Editing an antibody Fv against 7,8-dihydroneopterin aldolase

The target is 7,8-dihydroneopterin aldolase from a Gemmatimonadota bacterium: MSELARITLSDMGVMGFHGHLAAEKELGQRFELDVELYVDVDAAGESDNLDDAVNYEKVYKLVESIVADNRFNLLEALATEIADTVYEEFDVEGLTLRIRKPHVPYCPNLGHVEIEVERGRTAE

The starting Fv, with heavy (HC) and light (LC) chains each numbered sequentially: VH: EVQLVQSGPELKKPGASVKVSCKASGYTFTDYGINWVRQAPGQGLEWMGWILPFADLLTYADDFKGRFVFSLDTSVSTAYLQISSLKAEDTAVYYCERKSVESNWGQGTLVTVSS VL: DIQVTQSPSSLSASVGDRVTITCITSTDVRSNVNWYQQKPGKVPKLLISGANYLEPGVPSRFSGSGSGTDFTLTISSLQPEDVATYYCLQNKRLRGTFGQGTKVEIK

This is the structural model for those sequences.
Amino acid sequence: MSELARITLSDMGVMGFHGHLAAEKELGQRFELDVELYVDVDAAGESDNLDDAVNYEKVYKLVESIVADNRFNLLEALATEIADTVYEEFDVEGLTLRIRKPHVPYCPNLGHVEIEVERGRTAE
Amino acid sequence: EVQLVQSGPELKKPGASVKVSCKASGYTFTDYGINWVRQAPGQGLEWMGWILPFADLLTYADDFKGRFVFSLDTSVSTAYLQISSLKAEDTAVYYCERKSVESNWGQGTLVTVSS
Amino acid sequence: DIQVTQSPSSLSASVGDRVTITCITSTDVRSNVNWYQQKPGKVPKLLISGANYLEPGVPSRFSGSGSGTDFTLTISSLQPEDVATYYCLQNKRLRGTFGQGTKVEIK
């Protein structure tokens, strides 16, 4: 079994229009995301070839697009859509996605709500 | 103001090719994908696929794999739909739409394929 | 590709009537459904996104509901300017499918 490396896209801020309340869907808010990509270290590390590496810039652009282009009521639905889409479109062994919603209605002392989802192989 | 301006109508013979353009303005072109939608005369809307900047990220609906090719020129903020080996059943209005929570459609391009 | 069955294909109703249009998808699409209005000779216009969010500027007589596989567009009180063809679109996972459309007329 080959060793995995982890590429982490940290603290991605994206304006999105998700939530159950009408104001959330209209005004939007800045969601914060982390994307961990688990890749086979031997393939990219040995070749030093950009074509053999997972292009995290494209992952970033795709995730940004999904968050910006859709409306979901539930944070879980948004997370599932992102994780499934990234896992299908990129050749990774696995991924972990975290999304933080910074403004929770009627919970003024809560810093954020975070959902975490995993796909594929994320640990050894 | 977001605008998508498409190229003008085309009259083609069967077997020819056509390239429809969709020039975007009023936003950062590379931040949003472009949907392509077909509407044959008197018929409903058909989703053809979409393309995101960085040409490696695109999807075609099953019925549009083959003769239909999406491309971009980011230097002029323009998306393209190329149709090769035109057939009479390709006669339709072709729309581009910015893939976004806000709805922005091009005006449509009528492609007519006739002997 | 996910199949979308829209019904009815056409309807005729009086001003003030409640109109209901349905879309059924072949698989669970959560809330990934948009509704569009296309008036004769015009480009389509987005009315509802995410199954239930009414776009700015759309009259409040329009509403959307549903999740999973069953979705509904409702016009609570049909007006003459609502004569159009209506389409649902599912757009789960980078793939879209339009319903066949529903032509709405005033009798």
């Amino acid at each position: 079994m080959s060793e995995l490396a982890r590429i982490t896209l940290s603290d991605m801020g994206v304006m999105g229009f998700h939530g159950h309340l009408a104001a959330e869907k209209e005004l939007g808010q800045r969601f914060e995301l982390d994307v961990e990509l688990y890749v086979d270290v031997d393939a990219a590390g040995e070749s030093d070839n950009l074509d053999d590496a997972v292009n995290y810039e494209k992952v970033y652009k795709l995730v940004e697009s999904i968050v910006a282009d859709n409306r979901f009521n539930l944070l879980e639905a948004l997370a599932t859509e992102i994780a499934d889409t990234v896992y299908e479109e990129f050749d990774v062994e696995g991924l972990t996605l975290r999304i933080r919603k910074p403004h929770v209605p009627y919970c003024p002392n809560l810093g954020h709500v975070e959902i975490e989802v995993e796909r594929g192989r994320t640990a050894e | 103001e977001v605008q998508l301006v498409q190229s003008g109508p085309e009259l083609k013979k069967p077997g020819a090719s056509v390239k429809v353009s969709c020039k975007a303005s009023g936003y950062t072109f590379t931040d949003y994908g472009i949907n392509w939608v077909r509407q044959a005369p008197g018929q409903g809307l058909e989703w053809m696929g979409w393309i995101l900047p960085f040409a490696d990220l695109l999807t075609y609906a099953d019925d549009f794999k083959g003769r239909f090719v999406f491309s971009l020129d980011t230097s002029v903020s323009t998306a393209y739909l190329q149709i090769s080996s035109l057939k009479a059943e390709d006669t339709a209005v072709y729309y581009c739409e910015r893939k976004s929570v806000e709805s922005n459609w091009g005006q449509g391009t009528l492609v007519t394929v006739s002997s | 590709d996910i199949q979308v069955t829209q019904s009815p294909s056409s309807l005729s109703a009086s001003v003030g009537d409640r109109v209901t249009i349905t879309c059924i998808t072949s698989t669970d699409v959560r809330s990934n459904v948009n509704w569009y209005q296309q008036k004769p000779g015009k480009v389509p216009k987005l009315l509802i996104s995410g199954a239930n969010y009414l776009e700015p500027g759309v009259p409040s007589r329009f509403s959307g509901s549903g999740s999973g596989t069953d979705f509904t567009l409702t016009i609570s009180s049909l007006q003459p300017e609502d004569v159009a063809t209506y389409y649902c679109l599912q757009n789960k996972r980078l793939r879209g499918t339009f319903g066949q459309g529903t032509k709405v007329e005033i009798k």

All structures and binding outcomes here are computed predictions, not measurements.

1. What affinity change is expected with lysine in place of HC Tyr32 and histidine in place of HC Lys99, which both graze target Asp69, plus tryptophan in place of LC Asn32, which rests on target Phe72? None to speak of, so the starting design remains the parent, the best so far. HC Lys32 pairs with target Asp69, HC His99 hydrogen-bonds to target Asn70, and LC Trp32 adds target Glu81. Packing lost elsewhere may offset these gains.

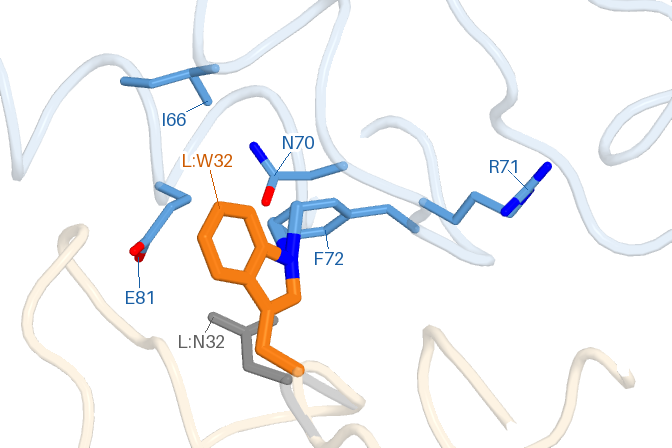
Tryptophan (orange) in place of LC Asn32 (gray), with target Asn70, Phe72 and Glu81 (blue). Dashes in these pictures mark polar contacts in a single prediction; some don't hold up in repeat predictions, and the text doesn't count them.

2. Does histidine in place of LC Asn91, which brushes target Asn70 and Glu81, lose or gain predicted affinity? It gains, and the variant becomes the parent. The histidine hydrogen-bonds to target Asn70 and may settle nearby loops, since HC Lys99 now bonds to target Ser65 and Asp69, and LC Asn32 to target Glu81.

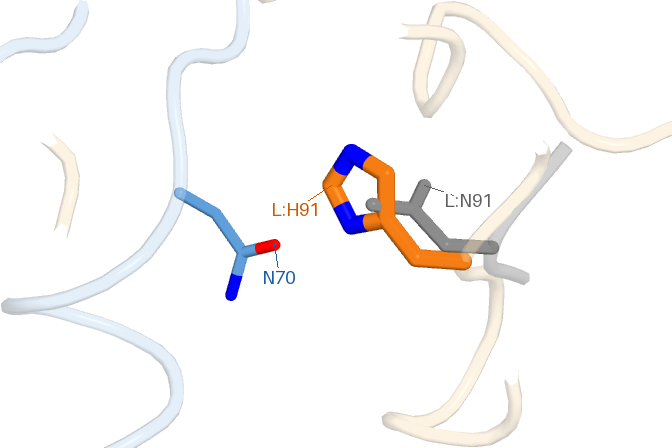
Histidine in place of LC Asn91, with target Asn70.

3. LC Ser31 and Gly50 skim target Arg71, while LC Tyr53 lies against target Lys25, Glu26 and Arg71. Which way does modelled binding move with alanine, arginine and leucine in their respective places? Downward. LC Arg50 reaches target Phe72, but LC Ala31 has no lasting contact, LC Leu53 misses target Glu26, and HC Lys99 loses its bonds. No single edit can be blamed.

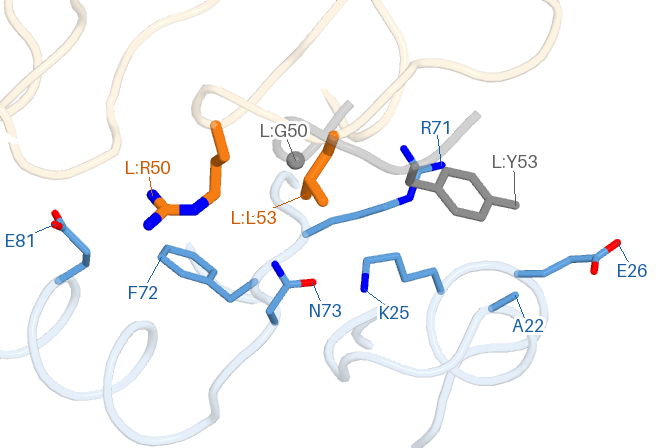
Leucine in place of LC Tyr53 and arginine in place of LC Gly50, with target Glu26, Arg71 and Phe72.

4. Is predicted binding up, down or flat with aspartate in place of LC Glu55, which salt-bridges target Arg71, and glycine in place of LC Leu94, which meets target Leu62 and Ile66? Flat, and the parent stays. The shorter side chains give up those contacts, suggesting that neither the bridge nor the packing is essential.

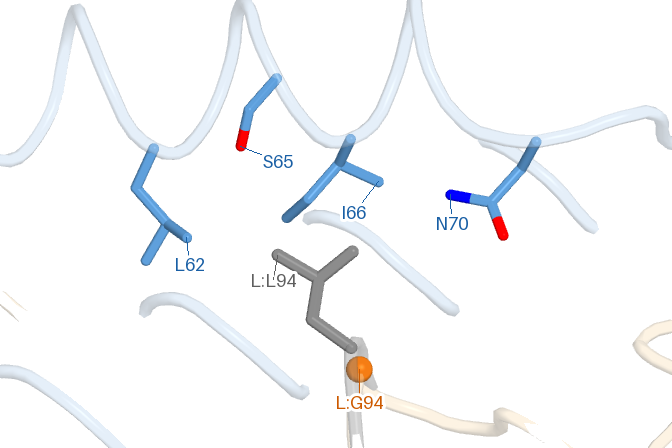
Glycine in place of LC Leu94, with target Leu62 and Ile66.

5. What is the expected affinity change with valine in place of LC Tyr53, whose ring spans target Lys25, Glu26 and Arg71? A decrease. Valine keeps target Lys25 and Arg71 but not Glu26, and LC Asn52 loses its hydrogen bond to target Lys25. A small branched side chain probably covers this surface less well than a flat ring.

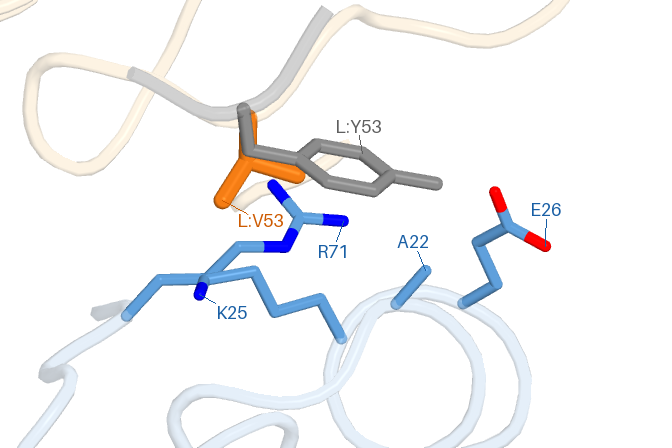
Valine in place of LC Tyr53, with target Lys25, Glu26 and Arg71.

6. Is affinity predicted to be lost or gained with tyrosine in place of LC Asn52, a hydrogen-bond partner of target Lys25? Lost. The tyrosine forfeits that bond and only grazes target Asn73. LC Tyr53 also leaves target Glu26 and HC Lys99 loses its bonds, so the added bulk may shift the wider interface.

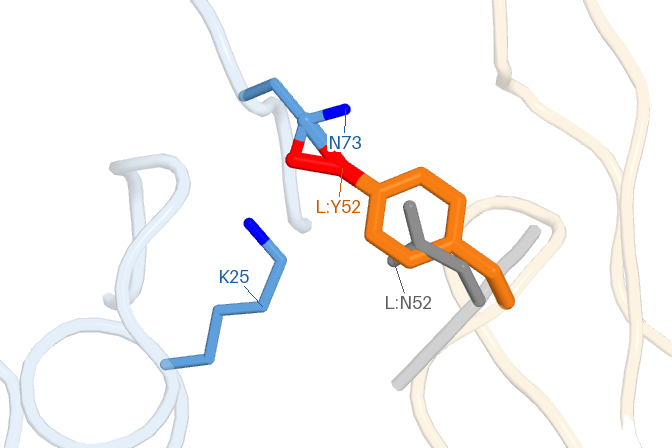
Tyrosine in place of LC Asn52, with target Lys25 and Asn73.

7. HC Leu52 brushes target Lys61 and Ser65, HC Val101 meets target Phe17 and Asp69 through Arg71, and LC Tyr53 covers target Lys25, Glu26 and Arg71. Where does computed binding go with phenylalanine, threonine and arginine in their respective places? Downward. HC Phe52 packs more closely, HC Thr101 hydrogen-bonds to target Arg71 but leaves Phe17, and LC Arg53 bonds to the target backbone. That arginine also sits near target Arg71, so charge repulsion may contribute.

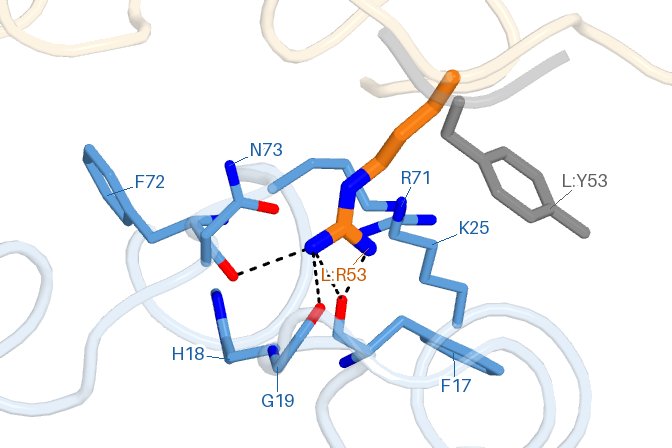
Arginine in place of LC Tyr53, with target Phe17, Gly19, Arg71 and Phe72.

8. This round puts methionine in place of HC Thr59, which has no stable contact, isoleucine in place of HC Val101 and phenylalanine in place of LC Tyr53, both of which flank target Arg71. Is predicted binding up, down or flat? Up, and all three edits carry forward. HC Met59 grazes target Glu89, HC Ile101 lies against target Phe17, Asn70 and Arg71, and LC Phe53 keeps the tyrosine's contacts. The hydroxyl seems dispensable, but the contacts do not explain the gain.

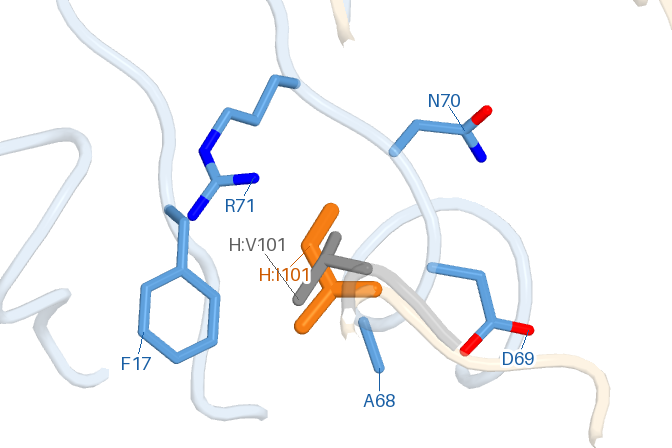
Isoleucine in place of HC Val101, with target Phe17, Asn70 and Arg71.

9. What affinity change is expected with phenylalanine in place of HC Trp50, which touches target Leu62, and tyrosine in place of LC Arg30, which touches target Ala77 and Thr80? Hardly any, so the parent stands. LC Tyr30 rests on target Phe72 and Ala77, HC Phe50 leaves target Leu62, and HC Lys99 trades its bonds for one to target Asn70. Gains and losses may cancel.

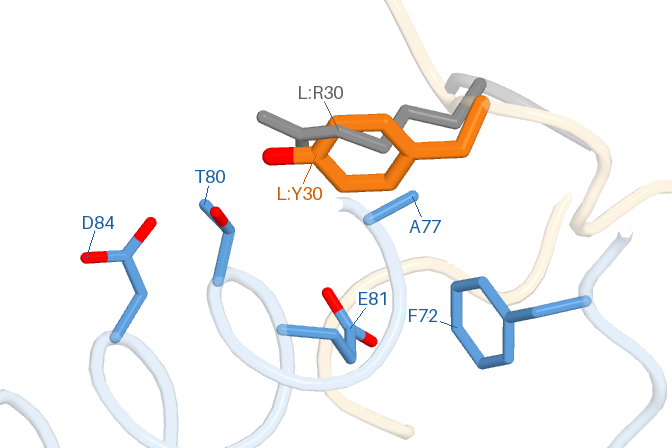
Tyrosine in place of LC Arg30, with target Phe72, Ala77 and Thr80.

10. LC Arg30 lies on target Ala77 and Thr80, while LC Asn32 meets target Phe72 and hydrogen-bonds to Glu81. With histidine and leucine in their respective places, is predicted affinity lost or gained? Gained, making this the parent. Both residues pack against target Phe72, the leucine also against target Asn70 and Glu81. LC Ser31 bonds to target Asn73, and LC Arg93 adds a salt bridge to target Glu81. Better burial of the target's aromatic ring may explain the pair's benefit.

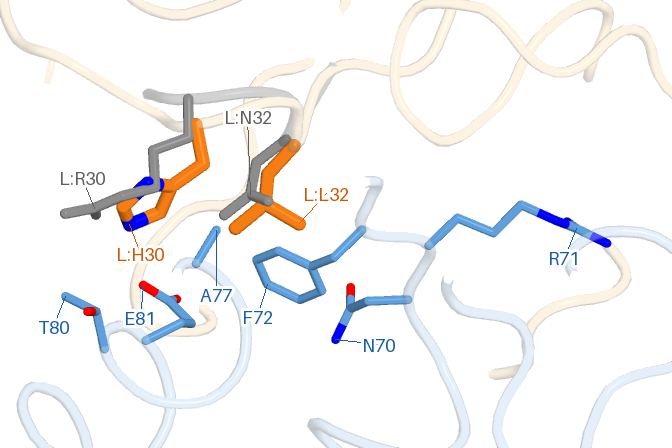
Histidine in place of LC Arg30 and leucine in place of LC Asn32, with target Asn70, Phe72 and Glu81.

11. HC Met59 skims target Glu89, LC Leu32 meets target Asn70, Phe72 and Glu81, and LC Phe53 covers target Lys25, Glu26 and Arg71. Which way does modelled binding move with arginine, isoleucine and tryptophan in their respective places? Downward, although HC Arg59 salt-bridges target Glu89 and LC Trp53 adds target Ala22. LC Ile32, His30 and Ser31 lose target Asn70, Phe72 and Asn73 respectively, which may outweigh the additions.

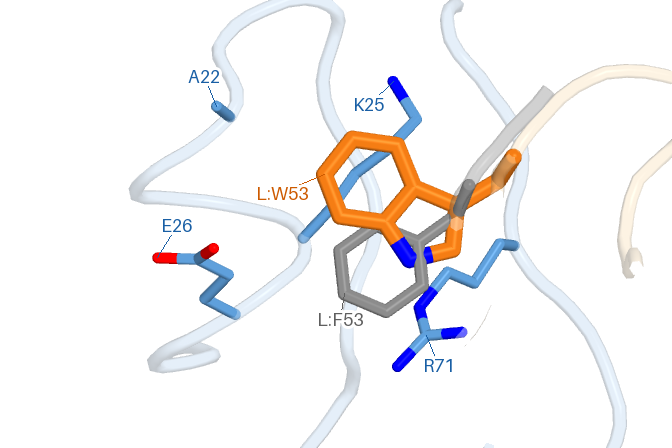
Tryptophan in place of LC Phe53, with target Ala22, Lys25, Glu26 and Arg71.

12. HC Leu57 touches target Lys58 and Leu62, LC Ser31 bonds to target Asn73, and LC Leu32 meets target Asn70, Phe72 and Glu81. With isoleucine, proline and asparagine in their respective places, is predicted binding up, down or flat? Down. HC Ile57 trades target Leu62 for Lys61, while LC Pro31 and Asn32 touch only target Phe72, which LC His30 leaves. Losing the serine's hydrogen bond and the leucine's broader packing at LC 32 plausibly contributes.

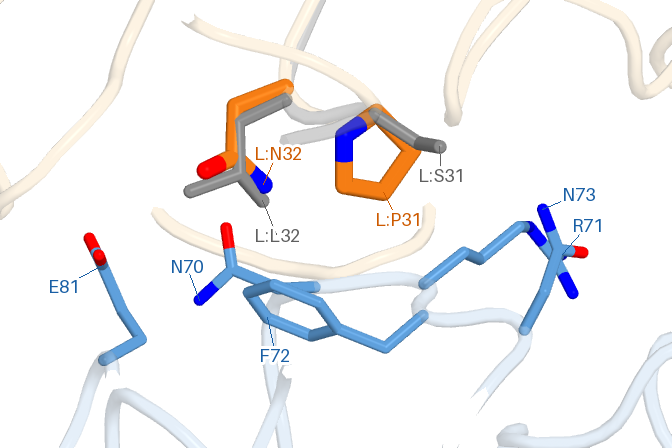
Asparagine in place of LC Leu32 and proline in place of LC Ser31, with target Phe72 and Asn73.

13. What is the expected affinity change with leucine in place of HC Ala55, which rests against target Lys58? Essentially none, and the parent is kept. Leucine adds packing with target Glu57 and a backbone hydrogen bond to target Lys58, but these flexible, charged neighbours may offer a hydrophobic side chain little reward.

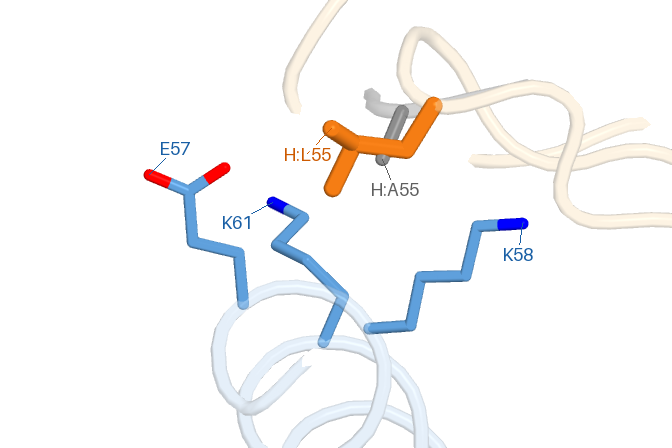
Leucine in place of HC Ala55, with target Glu57 and Lys58.

14. HC Leu52 grazes target Lys61 and Ser65, LC Arg93 salt-bridges target Glu81, Asp84 and Glu88, and LC Arg95 brushes target Glu89. With tyrosine, isoleucine and tyrosine in their respective places, does the design lose or gain predicted affinity? It loses. HC Tyr52 hydrogen-bonds to target Ser65, HC Lys99 loses its bonds, and LC Tyr95 finds no steady partner. LC Ile93 keeps a backbone bond to target Glu81 and packing with Thr85 but cannot pair with the acids, a likely cost.

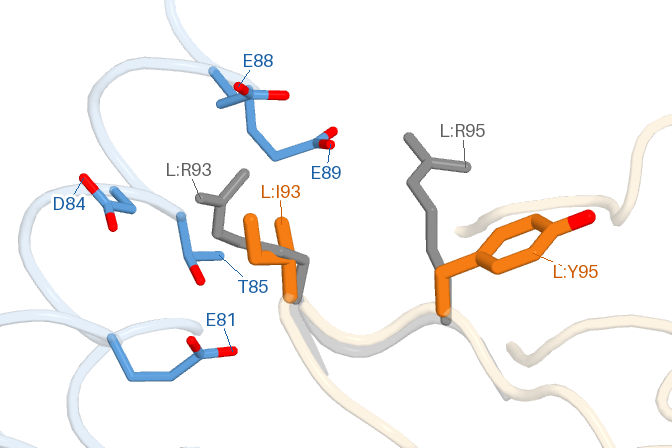
Isoleucine in place of LC Arg93 and tyrosine in place of LC Arg95, with target Glu81, Asp84, Glu88 and Glu89.

15. Where does computed binding move with aspartate in place of LC Asn52, which in this parent only skims target Lys25 and Asn73? It stays about level, and the edit is not kept. A salt bridge forms with target Lys25, perhaps repaying little more than the cost of stripping water from the charges.

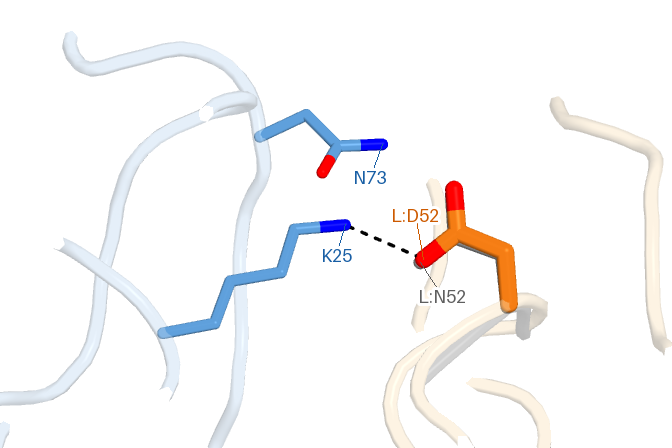
Aspartate in place of LC Asn52, with target Lys25 and Asn73.

16. HC Lys99 bonds to target Ser65 and Asp69, LC Leu32 meets target Asn70, Phe72 and Glu81, and LC Glu55 pairs with target Arg71. Is modelled binding up, down or flat with phenylalanine, asparagine and leucine in their respective places? Down. HC Phe99 merely brushes target Asp69 and Asn70, LC Asn32 keeps only target Phe72, and LC Leu55 has no lasting contact. Lost charge pairing and thinner packing may both matter.

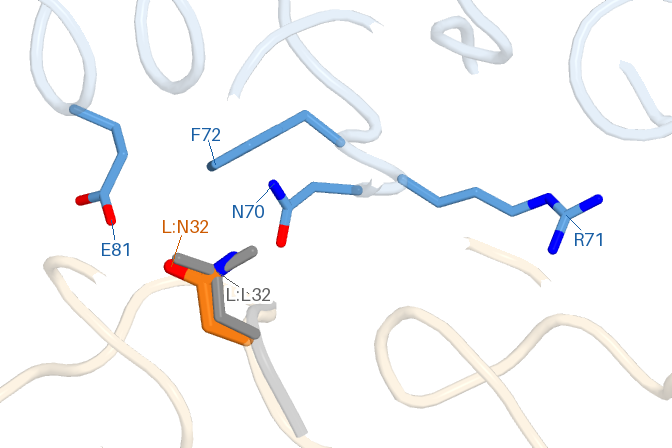
Asparagine in place of LC Leu32, with target Asn70, Phe72 and Glu81.

17. What affinity change is expected with leucine in place of HC Ala55, which touches target Lys58, and tyrosine in place of LC His30, which touches target Phe72? None of note, so the parent stays. HC Leu55 only grazes target Asn55 and Lys58. LC Tyr30 keeps target Phe72 and adds Ala77 and Glu81, suggesting that the smaller ring already suffices.

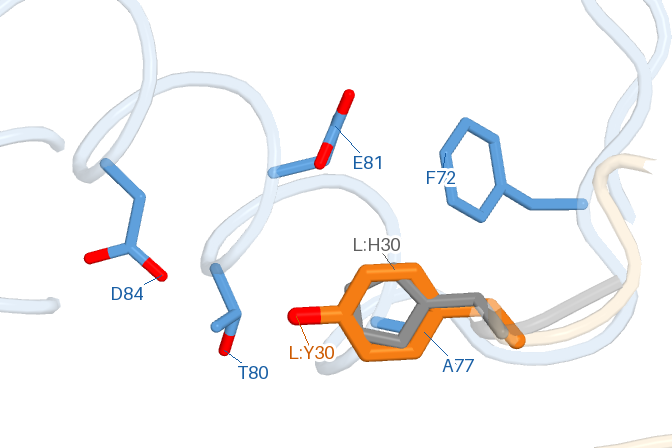
Tyrosine in place of LC His30, with target Phe72, Ala77 and Glu81.

The best design combines the edits of rounds 2, 8 and 10: HC Met59 and Ile101, with LC His30, Leu32, Phe53 and His91. It is predicted to bind far better than the start, through a confidently modelled interface.

Its sequence: VH: EVQLVQSGPELKKPGASVKVSCKASGYTFTDYGINWVRQAPGQGLEWMGWILPFADLLMYADDFKGRFVFSLDTSVSTAYLQISSLKAEDTAVYYCERKSIESNWGQGTLVTVSS VL: DIQVTQSPSSLSASVGDRVTITCITSTDVHSLVNWYQQKPGKVPKLLISGANFLEPGVPSRFSGSGSGTDFTLTISSLQPEDVATYYCLQHKRLRGTFGQGTKVEIK

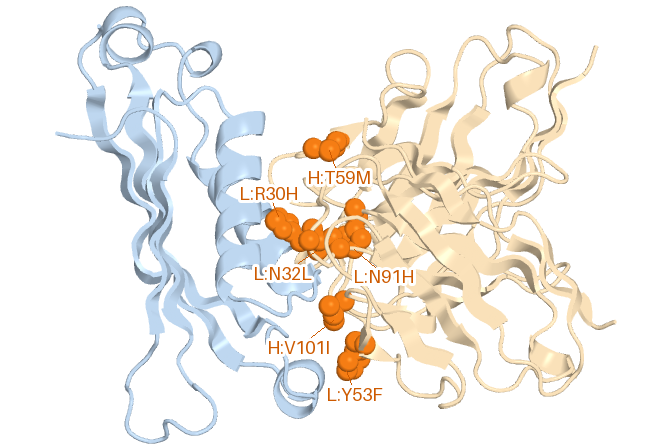
The final complex, with the target pale blue, the binder pale orange and side chains that differ from the start as orange spheres.

What does this target want from a binder? The predictions favor a close fit around its loop from Asn70 to Asn73. Histidine at LC 91, hydrogen-bonding to target Asn70, is the only gain traced to a single edit. A ring at LC 30 and leucine at LC 32 cover target Phe72, while isoleucine at HC 101 and a six-membered aromatic ring at LC 53 flank target Arg71. Small polar residues suit LC 31 and LC 52.

Along the target's helices, the predictions favor positive charge facing the acids: LC Arg93 at target Glu81, Asp84 and Glu88, and HC Lys99 at target Asp69. The evidence comes from combined edits, and round 9 tolerates a change in the lysine's partners. HC Trp50, Phe54 and Leu57 supply hydrophobic packing around target Lys58, Lys61 and Leu62.

The clearest things to avoid are valine at LC 53 and tyrosine at LC 52, each of which lowers predicted affinity alone. Leucine, arginine or tryptophan at LC 53, and isoleucine or a return to asparagine at LC 32, are suspect from combined edits. Extra contacts at HC 55 or a salt bridge at LC 52 bring no clear predicted gain.